# Reshaping a nanobody against a WxL domain-containing protein

An arginine on one strand of the target lies among charged, polar and aliphatic side chains of the starting nanobody. The target is a WxL domain-containing protein from Streptosporangiaceae, possibly a single domain of it. Every structure and outcome here is a computed prediction, untested by experiment.

Target sequence: MTLTELTSSFTLTGVPRDVVTTAAPVTMRVTTNNFAGYTVTVQPTTPNLLPSIAGSTDVIPASLLEVSGPAQVGTFTPLNPGTPVVVDTKPSASASTGDVIANNYRITIPFVRPDIYRGTLNYIATTL

Starting nanobody: QVQLVESGGGLVQAGASLRLSCAASGSTFDSSTADMGWYRQAPGKQRELVAAIILRHNYANYADSVKGRFTISRDRAKNMVYLQMNSLKPEDTAVYYCNFLKKEGSYKTESWGQGTQVTVSS

Computed backbone of the complex, before any changes:
């Protein structure tokens, strides 16, 4: 099984109290011939998105980021540093060319100092 | 439509505490994109955001001028949002407004209360 062609980055831009969503989805390709199927999960690598300006102590909790993949069925689920969020589940093998999976991200911008807040997300595909 | 009613303002001496209350009515506290905020406006100044709570996450955040002194909280069962104001300063004198904001895509629903006066004497 392989997870390939994962979007490498995305940016959400706004001012405090804006609700912003990805303009283009995060996409990836899952290829497996395992007939039991697979899951795809996402988890932030750190509990906070970190500021870029030297000396700033403002952070944004990674759990303010929300994801919507096929498993969310049109809703958004907050990320969790302690527990991966399931974004897709399929009880069968992928198509022979792979399954393309799209995720969108949403955040309500908190009242923090203007900055670029960064974090890293881990995507994991697992056979069932 | 959300309706908001503030209460709890008054005249106090510097260093005192006050608790403002905002009663919300309507079916909006369960929205995934809703938040509540407290604004204030002193005479001759622009209205400024003081504290906000993102309802889905129960996540509170504050203007630098009030961090450590003010606390926003909510009681979901009563549809109430509170602003606990400690260590009040004359600079905190203003009309305080409760605000509801819901954004979904390009859709925005916003409501304001009538305001409650807070006066802090030196």
């Amino acid at each position: 099984m392989t997870l390939t062609e994962l979007t490498s980055s995305f940016t959400l831009t706004g001012v405090p109290r804006d609700v912003v969503t990805t303009a283009a989805p995060v996409t990836m390709r899952v290829t497996t011939n395992n007939f039991a199927g697979y899951t795809v999960t996402v988890q932030p690598t750190t509990p906070n998105l970190l500021p870029s300006i030297a000396g700033s102590t403002d952070v944004i909790p990674a759990s303010l980021l929300e994801v919507s993949g096929p498993a969310q069925v049109g809703t958004f689920t907050p990320l969790n540093p302690g527990t991966p969020v399931v974004v897709d589940t399929k009880p069968s093998a992928s198509a022979s060319t792979g399954d393309v999976i799209a995720n969108n991200y949403r955040i309500t911008i908190p009242f923090v100092r203007p900055d670029i807040y960064r974090g890293t997300l881990n995507y994991i595909a697992t056979t069932l | 439509q959300v309706q908001l009613v503030e209460s709890g303002g008054g005249l106090v001496q510097a260093g005192a505490s006050l608790r403002l209350s905002c009663a919300a009515s309507g079916s909006t506290f369960d929205s995934s994109t809703a938040d509540m905020g407290w604004y204030r406006q002193a005479p001759g100044k622009q209205r400024e955001l003081v504290a906000a709570i993102i309802l889905r996450h129960n996540y509170a955040n504050y203007a630098d001028s009030v961090k450590g002194r003010f606390t926003i909280s909510r009681d979901r069962a009563k549809n109430m949002v509170y602003l606990q104001m400690n260590s009040l300063k004359p600079e905190d004198t203003a009309v305080y407004y409760c605000n509801f904001l819901k954004k979904e895509g390009s859709y925005k629903t916003e409501s304001w209360g009538q305001g409650t006066q807070v006066t802090v004497s030196s």

Numbering is sequential along each chain, with no antibody scheme. The arginine is the target's Arg17, and nearby, the nanobody's CDR2 loop reaches the target's Glu66, Pro110 and Phe111. Each round mutates the running best and is compared with it.

## Round 1: Phe100Gly

Phe100Gly, in CDR3, gives a predicted loss. Both residues only graze the target's Arg17, yet elsewhere binder Ser32, Thr33 and Arg56 lose contact with target Arg106, Val19 and Pro78, respectively. The ring may support the nanobody's own structure, which flexible glycine cannot do. The starting design remains the running best.

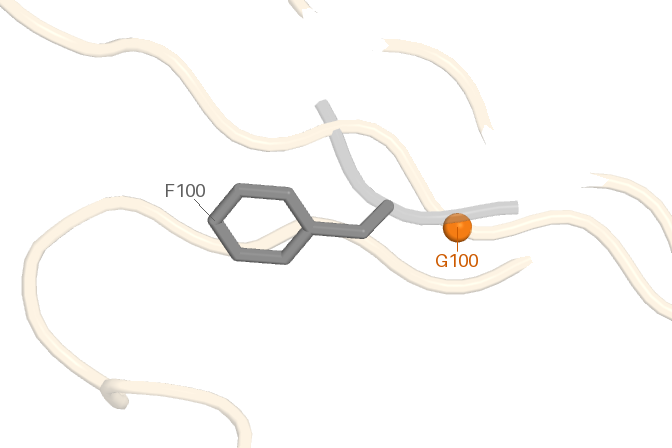
Phe100Gly is shown with the old side chain in gray and the new residue in orange; target residues, blue in these close-ups, are too distant to be drawn here. The close-ups each come from a single predicted structure, whose polar contacts are dashed; the discussion ignores those that don't recur across predictions.

## Round 2: Gly37Asp/Ile54Val

Gly37Asp in CDR1 with Ile54Val in CDR2 comes out far behind in the prediction. Gly37 lies at the fringe of the target's Arg17, and Ile54 rests against its Thr108. The variant cannot be placed reliably, so its contacts are unknown. Aspartate might crowd a spot with room only for glycine, or valine might be too short. Neither is kept.

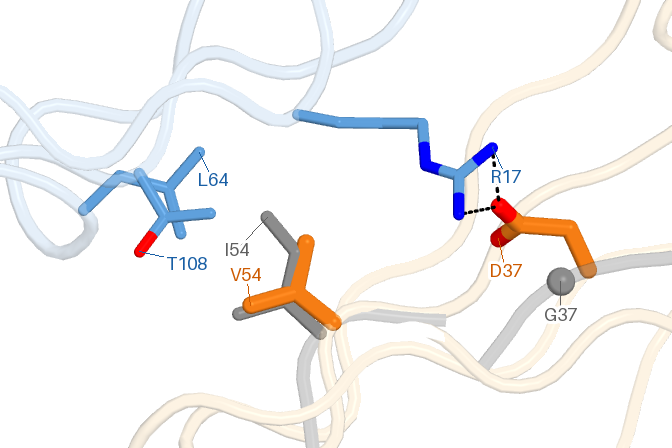
Gly37Asp and Ile54Val are shown with target Arg17, Leu64 and Thr108.

## Round 3: Ser32Asp/Asp35Phe

The CDR1 pair Ser32Asp/Asp35Phe underperforms in silico. Asp32 turns a hydrogen bond with target Arg106 into a salt bridge, while Phe35 trades a salt bridge with Arg17 for nonpolar contact with Arg17 and Phe111. Binder Glu110 pairs with Arg17 instead, but binder Leu49, Asn61 and Ala63 all lose some packing. The bulky ring may be displacing its neighbours, though it is not tested alone. The pair is dropped.

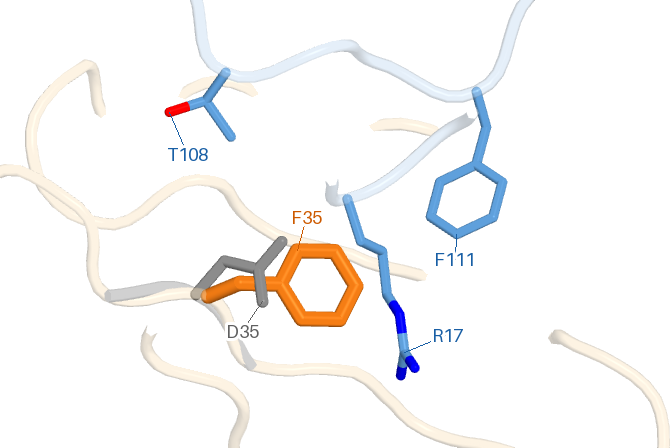
Asp35Phe is shown with target Arg17, Thr108 and Phe111.

## Round 4: Asp35Pro/Ile54Val

With Asp35Pro/Ile54Val, the nanobody is much less likely to bind, by the model, and no trustworthy complex emerges. Proline cannot replace aspartate's polar contact with target Arg17, and it constrains the CDR1 backbone. Ile54Val, beside target Thr108, is shared with round 2 and is also a suspect. The starting design stands.

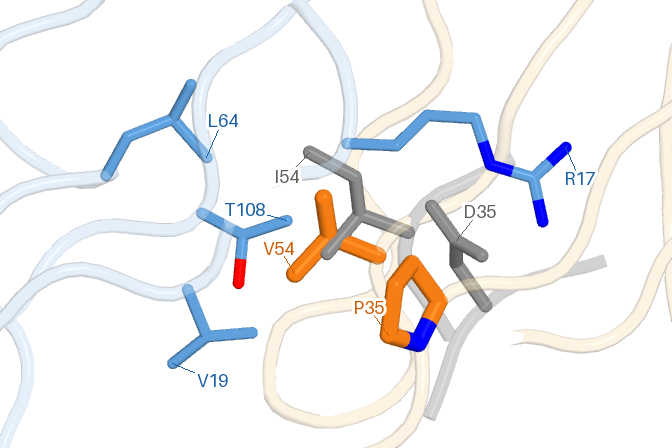
Asp35Pro and Ile54Val are shown with target Arg17, Val19, Leu64 and Thr108.

## Round 5: Asn61Thr/Leu101Ile

Asn61Thr in CDR2 with Leu101Ile in CDR3 yields a predicted gain. Thr61 keeps asparagine's hydrogen bond to the backbone of target Phe111 and its contact with that residue, while letting go of Pro110. Ile101 leans on Arg17 as leucine did.

Elsewhere, binder Asp35 gains a backbone hydrogen bond with Arg17, and binder Lys103 swaps its salt bridge with target Asp18 for a hydrogen bond to the Val19 backbone. A closer fit along this strand may explain the gain, but neither mutation can claim it alone. This becomes the running best.

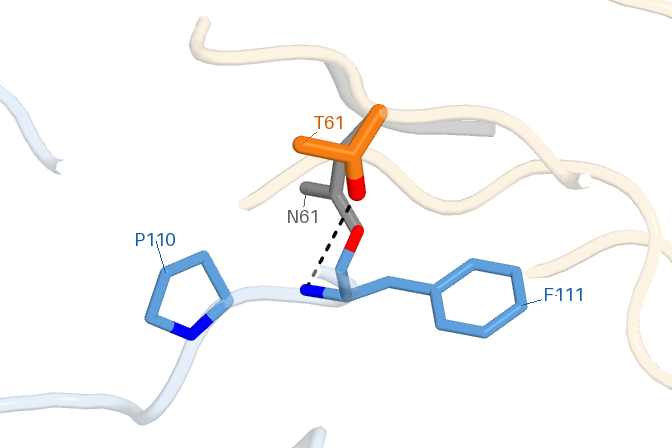
Asn61Thr is shown with target Pro110 and Phe111.

## Round 6: Asp35Thr/Ile101Leu

Asp35Thr/Ile101Leu, which restores the original leucine, comes out ahead in the prediction. Thr35 keeps the backbone hydrogen bond with target Arg17 and replaces the salt bridge with another hydrogen bond. Leu101 stays against Arg17. Binder Lys103 regains target Asp18 and now bonds backbone to backbone with Val19, although binder Ser32 releases Arg106.

Position 35 therefore seems not to need a charge, and a small polar side chain may suffice. The new running best carries Thr35 and Thr61.

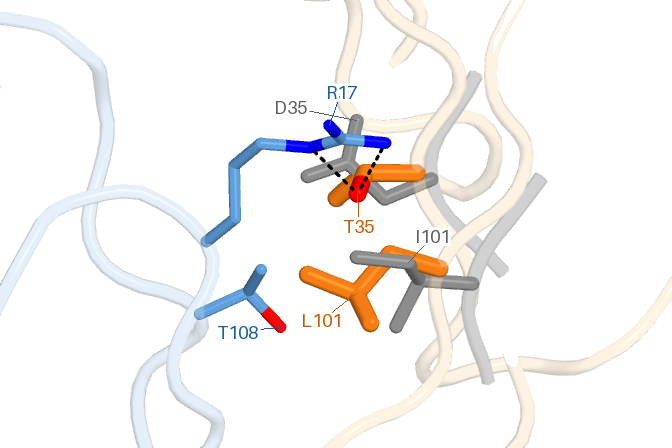
Asp35Thr and Ile101Leu are shown with target Arg17 and Thr108.

## Round 7: Asn99Glu/Leu101Ile

A large predicted loss follows Asn99Glu/Leu101Ile in CDR3. Glu99 forms a salt bridge with target Arg17 in place of asparagine's hydrogen bonds, including one involving the backbone. Ile101 still touches Arg17, but the backbone link from binder Lys103 to target Val19 disappears, as does the hydrogen bond from binder His57 to target Glu66.

Since Ile101 was part of round 5's gain, the longer, charged glutamate is the likelier cause, perhaps by shifting the strand. Both mutations are discarded.

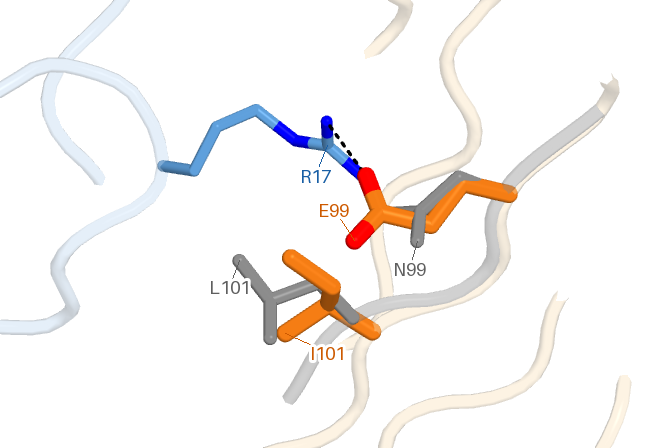
Asn99Glu and Leu101Ile are shown with target Arg17.

## Round 8: Thr61Gln/Gly105Phe

Thr61Gln/Gly105Phe is predicted to be harmless, though no improvement. Gln61 preserves the hydrogen bond to the target's Phe111 backbone and also reaches Pro110, which binder Tyr59 now leaves. Binder Ala52 gains contact with Phe111 as Ala63 loses it, and His57's hydrogen bond to target Glu66 goes. In CDR3, Phe105 is as peripheral to target Val19 as glycine was. The changes appear to cancel, and the running best is unchanged.

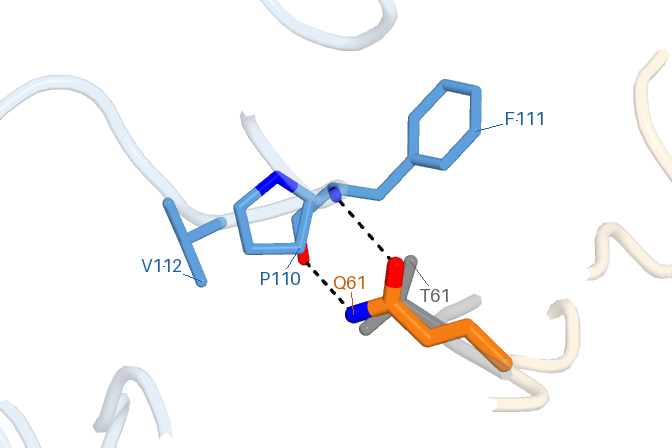
Thr61Gln is shown with target Pro110, Val112 and Phe111.

## Round 9: Arg56Asn/Leu101Tyr

Arg56Asn/Leu101Tyr finishes about level in the prediction. In CDR2, Arg56 had a salt bridge with target Glu66 and a hydrogen bond to the Phe76 backbone, but sat near the like charge of Arg106. Asn56 has just a hydrogen bond to Glu66, so relief from repulsion may offset the lost attraction.

Tyr101 still lies against target Arg17, and binder Glu110 gains a salt bridge there, while Thr35 and Thr61 lose their hydrogen bonds to the target. The pair is not carried forward.

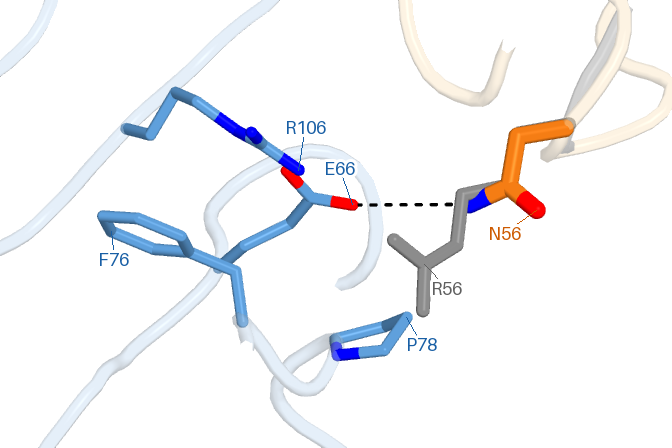
Arg56Asn is shown with target Glu66, Phe76, Pro78 and Arg106.

## Round 10: Phe100Leu/Leu101Arg

The CDR3 pair Phe100Leu/Leu101Arg is predicted to be harmful. Arg101 keeps the contact with target Arg17 but brings a positive charge next to it, a plausible penalty that leucine, isoleucine and tyrosine avoid. Leu100 remains marginal to the interface, yet round 1 suggests that losing the ring could also matter. The running best stays.

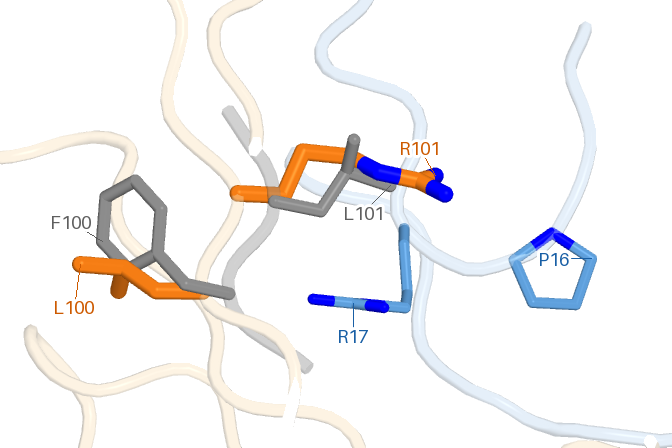
Phe100Leu and Leu101Arg are shown with target Pro16 and Arg17.

## Round 11: Tyr59Met/Glu104Lys

Tyr59Met/Glu104Lys underperforms badly in silico, leaving no dependable binding geometry. In CDR2, Tyr59 had covered the target's Pro61, Leu64 and Pro110, a nonpolar patch that may suit a flat ring better than flexible methionine. In CDR3, Glu104 had touched target Val19 and hydrogen-bonded to Thr21, and lysine reverses its charge. Either change could be responsible, and neither is kept.

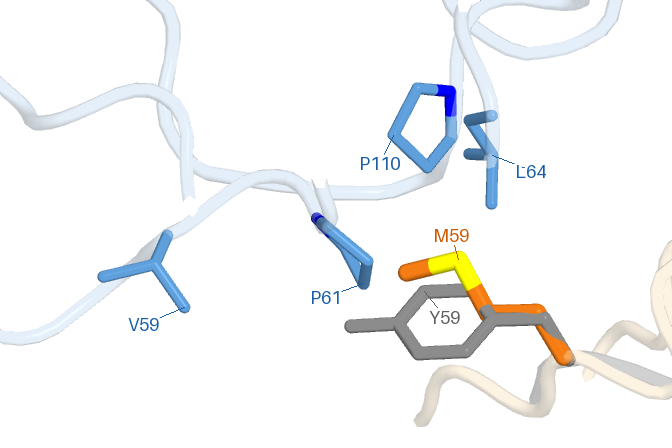
Tyr59Met is shown with target Val59, Pro61, Leu64 and Pro110.

## Round 12: Thr61Ile

Thr61Ile brings a large predicted loss, and the model cannot settle on a complex. Isoleucine branches like threonine but is bulkier and has no hydroxyl to bond with the backbone of target Phe111. Asparagine, threonine and glutamine can all make that bond. It lapses in round 9 without a net cost, however, so the trouble may also lie in pressing a nonpolar group against polar backbone. Thr61 is retained.

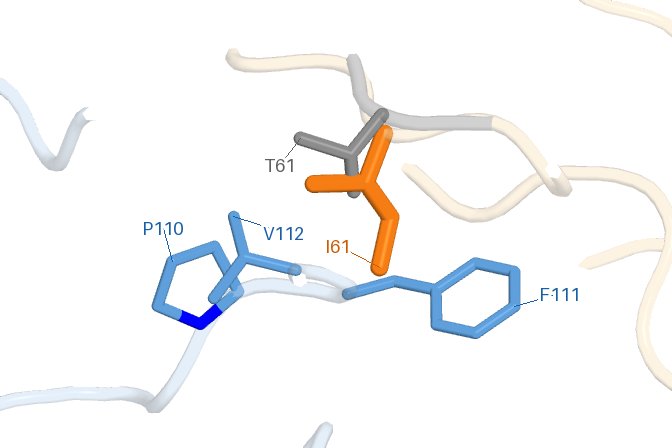
Thr61Ile, laid onto the earlier design's pose, is shown with target Pro110, Phe111 and Val112.

## Round 13: Thr33Trp/Glu104Ile

Thr33Trp/Glu104Ile falls far behind in the prediction. In CDR1, Trp33 keeps threonine's contact with target Val19 and extends to Arg106. Ile104 also stays on Val19 but cannot hydrogen-bond to Thr21. These modest differences do not explain so large a drop, although Glu104 was replaced in round 11 too. The pair is set aside.

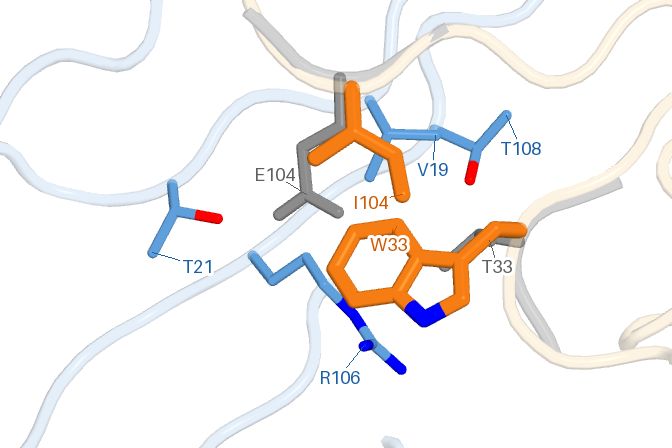
Thr33Trp and Glu104Ile are shown with target Val19, Thr21, Arg106 and Thr108.

## Round 14: Thr61Asn/Lys103Tyr

Thr61Asn/Lys103Tyr makes binding less likely, by the model. Asn61 holds target Phe111 much as threonine does. Tyr103 touches target Asp18 and Val19 and hydrogen-bonds to Asp18, but lysine's salt bridge and backbone pairing are gone. New contacts from binder Ser32 and Ala52 do not make up the difference. A weaker hold on the strand is one reading, but the change also undoes part of round 5. The running best is unchanged.

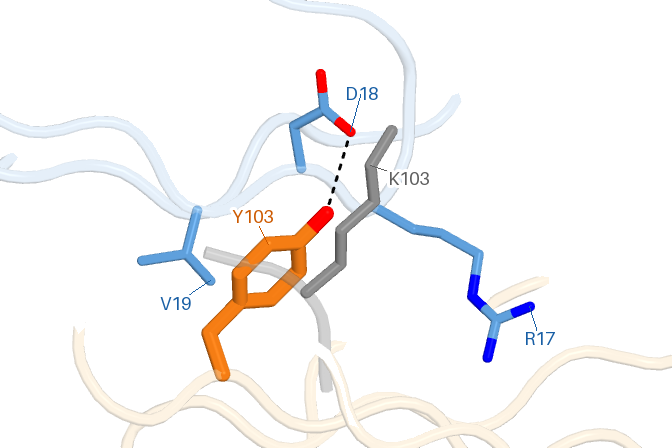
Lys103Tyr is shown with target Arg17, Asp18 and Val19.

## Round 15: Ala52Val

Ala52Val, in CDR2, is predicted to be helpful. Alanine only brushes the target's Arg17, whereas valine makes close contact with both Arg17 and Phe111. Its extra methyl groups probably fill a gap between them, with no other contact changing. The gain belongs to this single mutation, which joins the running best.

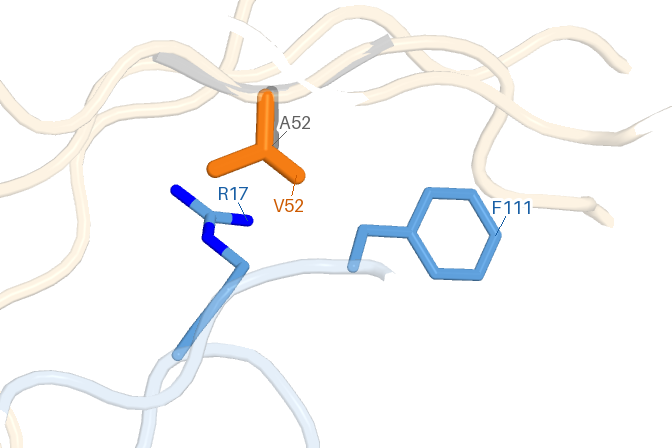
Ala52Val is shown with target Arg17 and Phe111.

## The resulting design

The best design overall is Asp35Thr/Ala52Val/Asn61Thr. It far outperforms the starting nanobody in silico, and its interface is modelled with confidence.

Final nanobody: QVQLVESGGGLVQAGASLRLSCAASGSTFDSSTATMGWYRQAPGKQRELVAVIILRHNYATYADSVKGRFTISRDRAKNMVYLQMNSLKPEDTAVYYCNFLKKEGSYKTESWGQGTQVTVSS

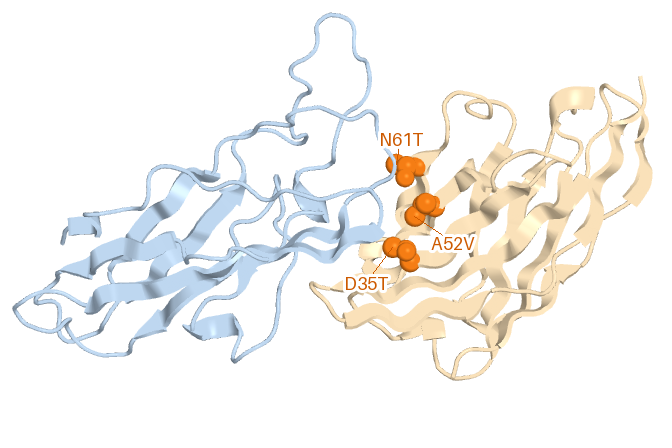
The whole final complex is shown with the target in pale blue, the nanobody in pale orange and the side chains that differ from the start as orange spheres.

## What this target wants from a binder

The predictions favor surrounding the target's Arg17 with neutral side chains: Thr35, Tyr39 and Asn99 for hydrogen bonds, and Val52 and Leu101 for packing. Along the same strand, they favor keeping binder Lys103 paired with target Asp18 and Val19, and Glu104 beside it. At target Phe111, they favor valine at binder position 52 and a polar residue such as threonine at 61.

The best design also keeps Ile54 against target Thr108, Tyr59 on the proline and leucine patch, and Arg56 and His57 at Glu66, though none of these is tested alone and position 56 appears to tolerate asparagine.

The predictions argue most directly against isoleucine at 61 and glycine at 100, even though Phe100 hardly meets the target. Paired mutations also caution against phenylalanine or proline at 35, valine at 54, glutamate at 99 and arginine at 101. An added salt bridge is no guarantee of a predicted gain here, where preserving backbone hydrogen bonds and filling a small gap appear to count for more.